# Side-chain edits in a minibinder against an MPN domain-containing protein

The target was an MPN domain-containing protein from Bacteroidota.

Target sequence: MTEEIKSQFQASEIEITYRNKTPYHERVHVDASRIADKLFRSSWDSGKIELVEQFKIMLLDNRCNCLGISHISSGGINYCFADPKLIFGTALKAHASKLILAHNHPSGIAHPSEPDKVITSRIIEGAKLLELSILDHLILTRDGYYSFADNGLIPGLDHTGARHPSLLPG

Starting binder sequence: SNVISDPNAPLEERKRLAYEILLRYAQAGDTEGALRFIAANADQDIWLGEDGSDQYFLDMIIDVVRAVRNQ

All structures and binding outcomes described here were predicted by computation, not measured.

## Alanine at 53, tryptophan at 57, aspartate at 62

The first design put alanine in place of the binder's Ser53, tryptophan in place of Phe57 and aspartate in place of Ile62. It ranked far lower than the starting binder, which remained the parent, the best design so far.

Ser53 had made no lasting contact, but in helix 3, Phe57 had rested against target Pro84, Lys85 and Phe88, and Ile62 against target Arg122 and Glu125. The edited binder could not be placed reliably, and no single edit could be blamed.

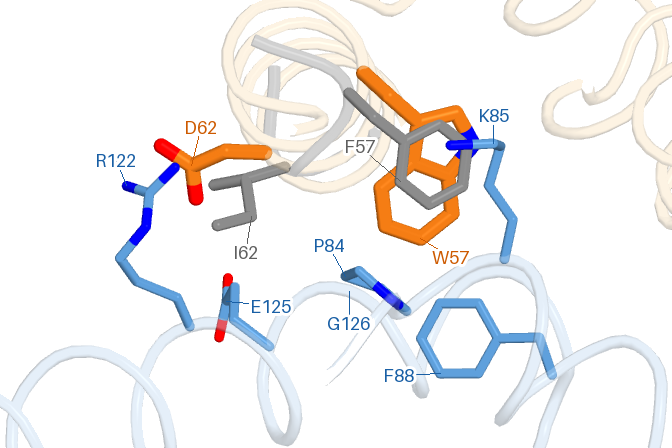
Tryptophan in place of Phe57 and aspartate in place of Ile62, overlaid on the parent's pose near target Phe88, Arg122 and Glu125, with old side chains gray, new ones orange and target residues blue. The close-ups each come from a single predicted structure, whose polar contacts are dashed; the text follows the consensus of the predictions, so the two can differ.

## Methionine at 57

Methionine in place of Phe57 also ranked far lower. The ring's contacts with target Pro84, Lys85 and Phe88 gave way to an uncertain binding arrangement. Methionine is hydrophobic too, so the site probably needed a particular shape as well.

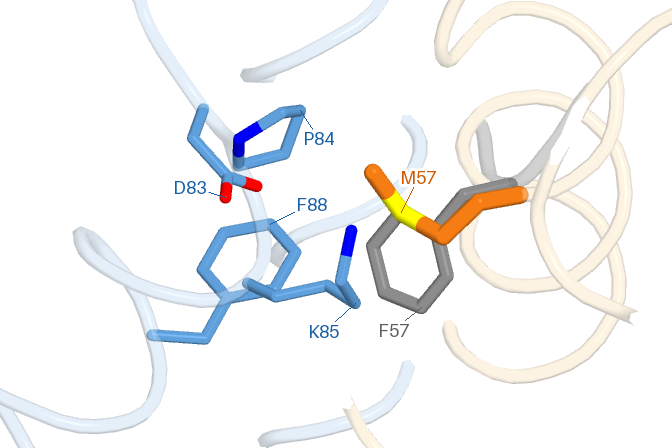
Methionine in place of Phe57, overlaid on the parent's pose beside target Pro84, Lys85 and Phe88.

## Alanine at 31

With alanine in place of Thr31, the design ranked higher and became the parent. This helix 2 position still touched target Leu130 and Glu131, while binder Ala34 gained a contact with target Leu129. Trimming the branched, polar threonine may have let the helix settle against these leucines.

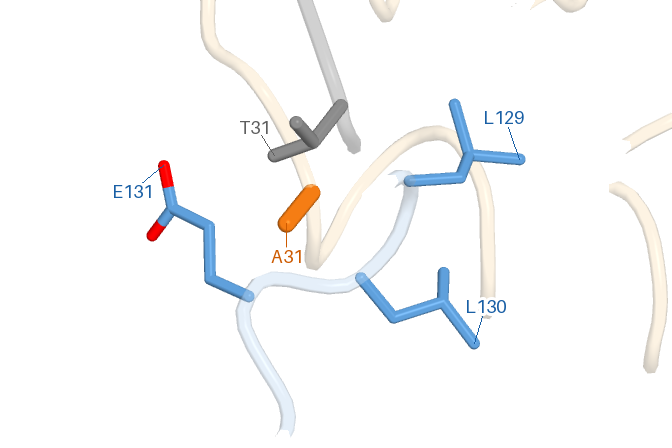
Alanine in place of Thr31, with target Leu129, Leu130 and Glu131.

## Tryptophan at 42, serine at 58, tyrosine at 64

Combining tryptophan in place of Ala42, serine in place of Leu58 and tyrosine in place of Val64 gave a design that ranked far lower. Ala42 had only grazed target Lys85, and Val64 target Leu129, whereas Leu58 had nestled among target Pro84, Arg122 and Ile123. No dependable complex emerged. Either the lost leucine packing or the added aromatic bulk could have been responsible.

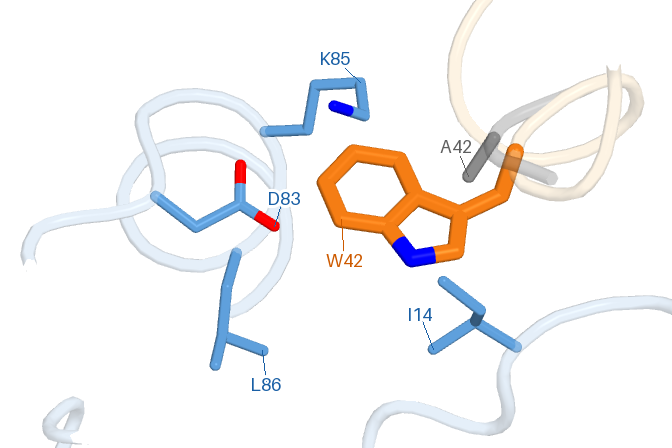
Tryptophan in place of Ala42, overlaid on the parent's pose near target Ile14, Asp83, Lys85 and Leu86.

## Methionine at 57 on the Ala31 parent

Methionine in place of Phe57, now alongside Ala31, ranked lower than the parent. The binder's placement was again uncertain, suggesting that a flexible chain could not stand in for the flat ring against target Pro84, Lys85 and Phe88.

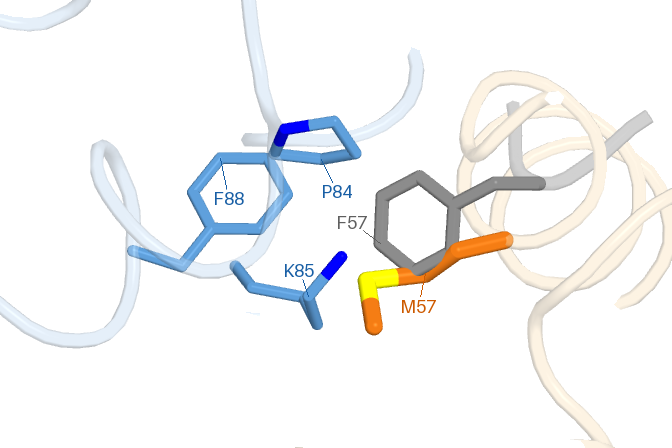
Methionine in place of Phe57, with target Pro84, Lys85 and Phe88.

## Isoleucine at 35

Isoleucine in place of Leu35 left the ranking about the same and was not kept. From helix 2, leucine had reached target Phe88, Leu92 and Leu130; isoleucine reached only the leucines. This position's contact with target Phe88 therefore seemed dispensable.

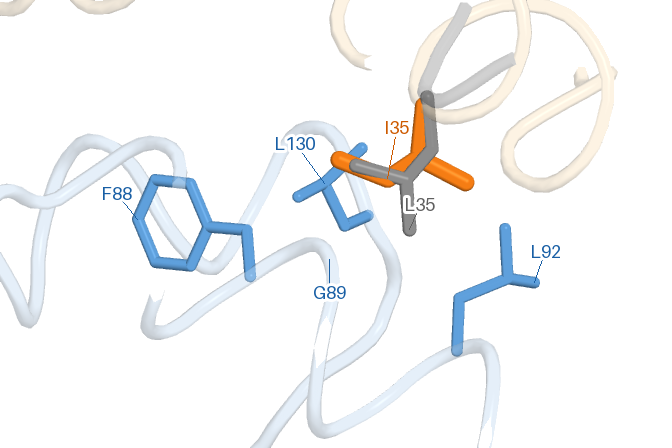
Isoleucine in place of Leu35, with target Phe88, Gly89, Leu92 and Leu130.

## Lysine at 40, glutamate at 47, methionine at 57

A design with lysine in place of Ala40, glutamate in place of Trp47 and methionine in place of Phe57 ranked far lower. Ala40 had no regular partner, but the loop residue Trp47 had joined Phe57 against target Lys85. With both aromatics gone, the model found no convincing fit. Methionine alone had already been unfavorable, so the cost of each other edit remained unknown.

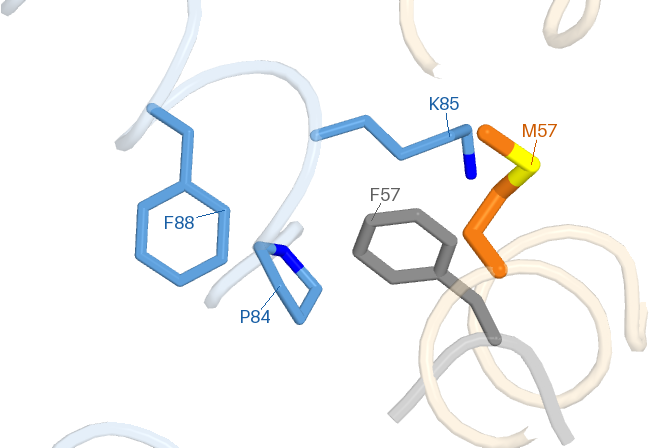
Methionine in place of Phe57, overlaid on the parent's pose beside target Pro84, Lys85 and Phe88.

## Tyrosine at 57

Tyrosine in place of Phe57 ranked far lower. The edit added only a hydroxyl, yet the fit against target Pro84, Lys85 and Phe88 was no longer reliably predicted. The site may have lacked room, or a hydrogen-bond partner, for a polar group at the ring's tip.

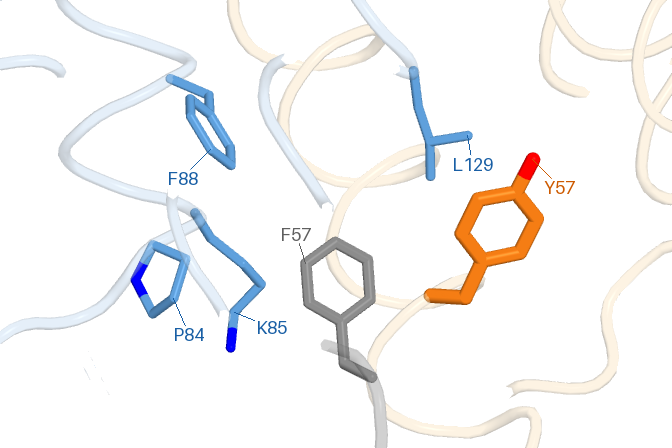
Tyrosine in place of Phe57, with target Pro84, Lys85, Phe88 and Leu129.

## Tyrosine at 59

The design carrying tyrosine in place of Asp59 ranked far lower. Aspartate had formed a salt bridge from helix 3 to target Arg122, which neutral tyrosine could not reproduce. The binder's position became doubtful, suggesting that the charge pair had helped anchor it.

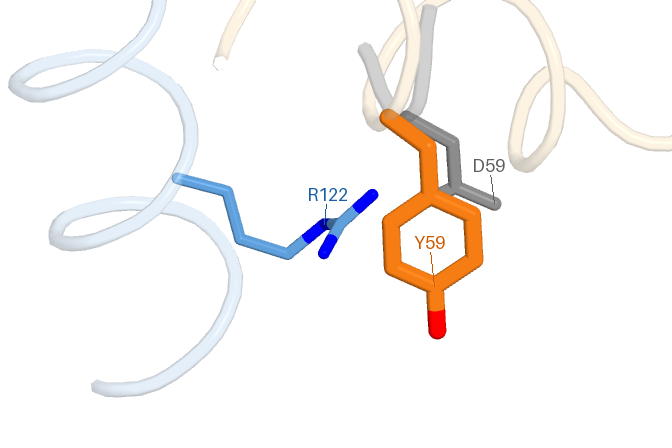
Tyrosine in place of Asp59, overlaid on the parent's pose near target Arg122.

## Leucine at 43

With leucine in place of Asp43, the design ranked far lower. It had no trustworthy placement, although this loop aspartate had made no consistent contact with the target. The contacts did not explain the result.

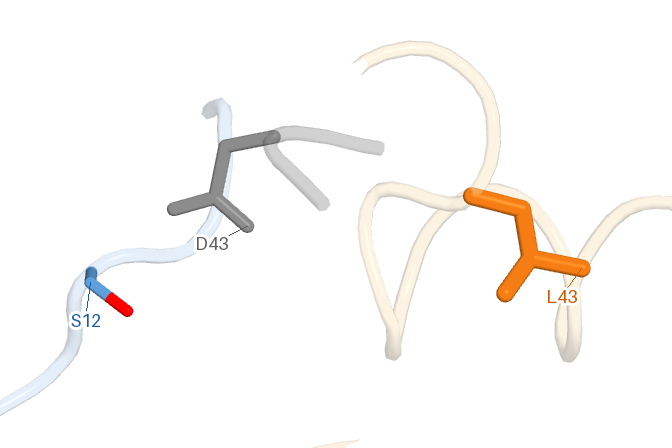
Leucine in place of Asp43, overlaid on the parent's pose with target Ser12.

## Leucine at 39 and 42, serine at 54

Leucine in place of Ala39, leucine in place of Ala42 and serine in place of Asp54 together ranked higher, and all were carried forward.

Ala39 had lacked a stable contact, but Leu39 reached from helix 2 to target Gly89 and Leu92. Leu42 lay against target Lys85, which alanine had only brushed, while binder Ile38 lost its contact with that lysine. Asp54 had held a negative charge near target Asp83; neutral serine lightly touched that residue and its neighbors. Fuller packing and reduced repulsion were both plausible contributors, but neither was isolated.

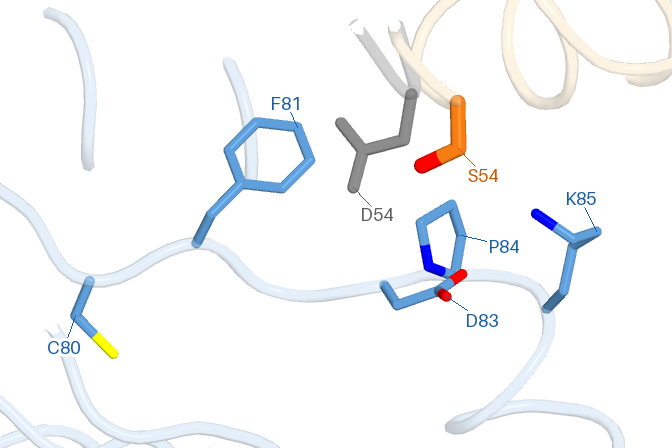
Serine in place of Asp54, with target Phe81, Asp83, Pro84 and Lys85.

## Alanine at 62

Alanine in place of Ile62 ranked far lower than the new parent. Isoleucine had lain against target Arg122 and Glu125, and without it the complex was poorly defined. Long charged side chains offer nonpolar stems for packing, which alanine was probably too short to cover.

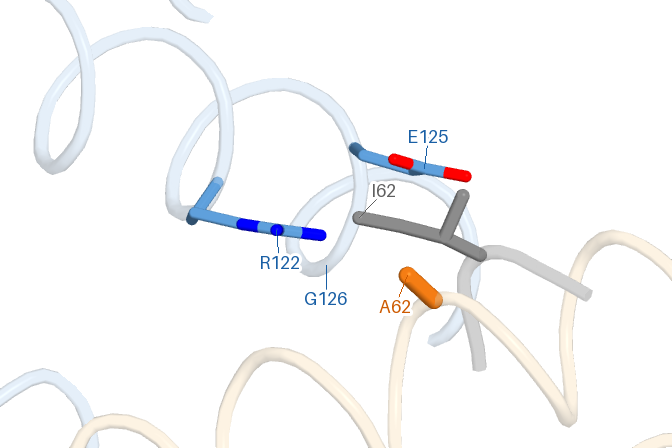
Alanine in place of Ile62, with target Arg122, Glu125 and Gly126.

## Tyrosine at 39, aspartate at 42, phenylalanine at 55

Tyrosine in place of Leu39, aspartate in place of Leu42 and phenylalanine in place of Gln55 produced a design that ranked lower.

The binder shifted. Tyr39 met target Lys93 instead of Gly89 and Leu92, and position 42 exchanged packing against target Lys85 for a backbone hydrogen bond. Phe55 traded glutamine's hydrogen bonds to target Arg122 for contacts with target Tyr79, Cys80, Pro84 and Ile119. Binder Ser54 gained a hydrogen bond to target Asp83, while binder Leu35 left target Phe88. The new contacts apparently did not repay the losses, though the edits could not be judged separately.

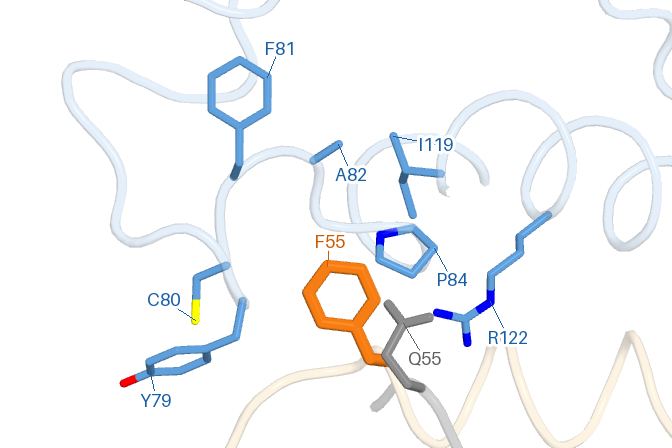
Phenylalanine in place of Gln55, with target Tyr79, Cys80, Pro84, Ile119 and Arg122.

## Tryptophan at 57

On its own, tryptophan in place of Phe57 ranked far lower. No reliable arrangement replaced the old one against target Pro84, Lys85 and Phe88. The fused rings were probably too large for a space that suited phenylalanine.

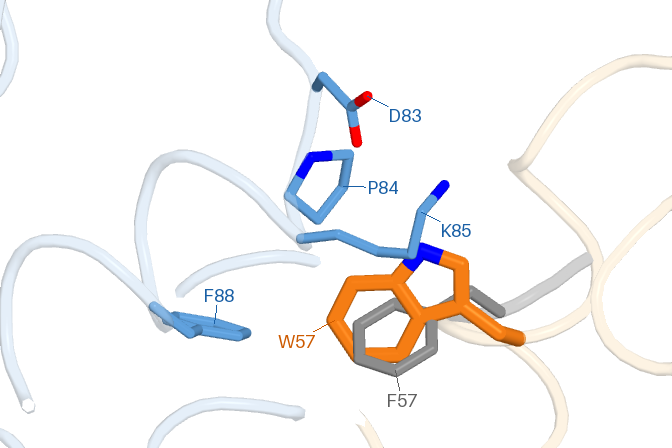
Tryptophan in place of Phe57, with target Asp83, Pro84, Lys85 and Phe88.

## Lysine at 35

Lysine in place of Leu35 ranked far higher, and this design became the parent. Lysine gave up target Phe88 but stayed against target Leu92 and Leu130, presumably through its hydrocarbon stem. Binder Ile38 now reached those same leucines, and binder Leu42 gained a backbone hydrogen bond to target Lys85.

Isoleucine had also lost the target Phe88 contact without benefit, so that loss alone could not explain the gain. The unbranched lysine may instead have made room for its neighbors; it formed no salt bridge with the target.

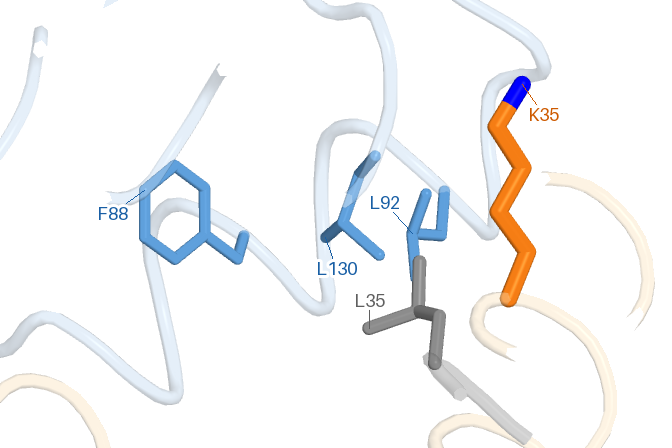
Lysine in place of Leu35, with target Phe88, Leu92 and Leu130.

## Leucine at 64

Leucine in place of Val64 ranked about level with the parent, which was retained. The longer side chain made fuller contact with target Leu129. Binder Lys35 and Ser54 gained hydrogen bonds to the target backbone at Leu130 and Lys85, respectively, and binder Leu39 reached target Lys93, while binder Ala31 lost target Leu130. Extra contacts thus did not guarantee stronger predicted binding.

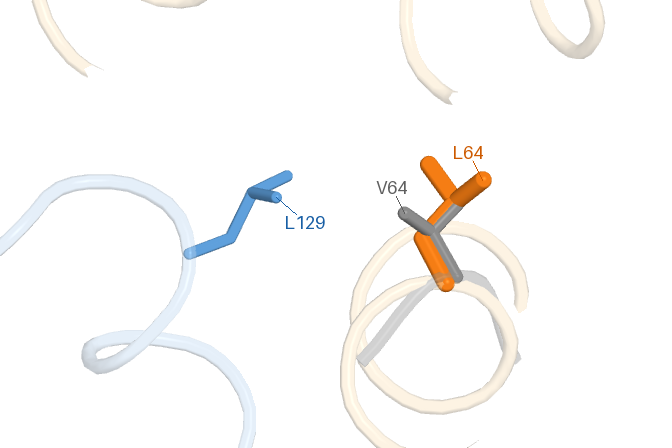
Leucine in place of Val64, with target Leu129.

## Valine at 57

With valine in place of Phe57, the design ranked lower. Valine kept the contacts with target Pro84 and Lys85 but fell short of target Phe88. Binder Ile61 met that ring instead, apparently without fully compensating.

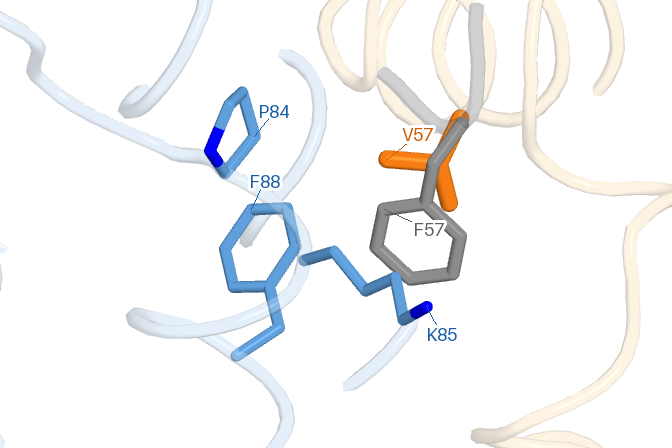
Valine in place of Phe57, with target Pro84, Lys85 and Phe88.

## The resulting binder and the target's preferences

The best design was the one that introduced Lys35, and it also carried Ala31, Leu39, Leu42 and Ser54. It ranked far higher than the start, and its interface was predicted with confidence.

Final binder sequence: SNVISDPNAPLEERKRLAYEILLRYAQAGDAEGAKRFILANLDQDIWLGEDGSSQYFLDMIIDVVRAVRNQ

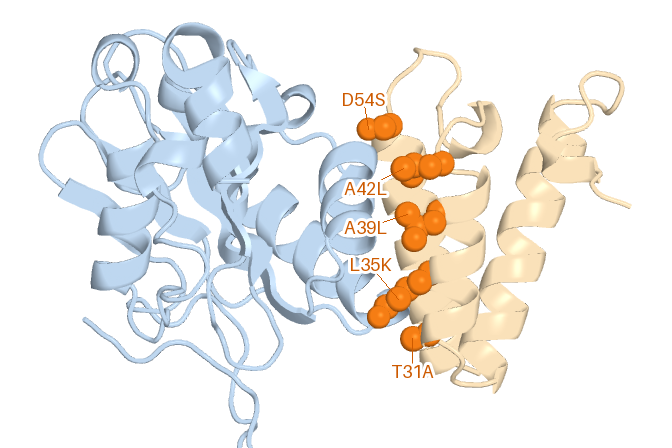
The whole final complex, with the target pale blue, the binder pale orange and side chains that differ from the start as orange spheres.

The predictions favored a binder whose helix 3 laid Phe57, Leu58, Ile61 and Ile62 across the target helices bearing Pro84 to Phe88 and Arg122 to Leu129. Phenylalanine at 57 outranked methionine, valine, tyrosine and tryptophan, and position 62 preferred isoleucine's bulk to alanine. Complementary polar groups bordered this core: binder Asp59 and Gln55 met target Arg122, binder Arg66 and Arg69 paired with target Glu125, and binder Ser54 hydrogen-bonded to target Asp83.

Along helix 2, the predictions favored a small alanine at 31 and a long, unbranched lysine at 35, with binder Ile38 against target Leu92 and Leu130. Leucines at 39 and 42 were supported only as a group with Ser54. They argued against replacing Phe57, shortening Ile62, giving up the Asp59 salt bridge, or putting leucine in place of Asp43, even though that residue had no steady partner on the target.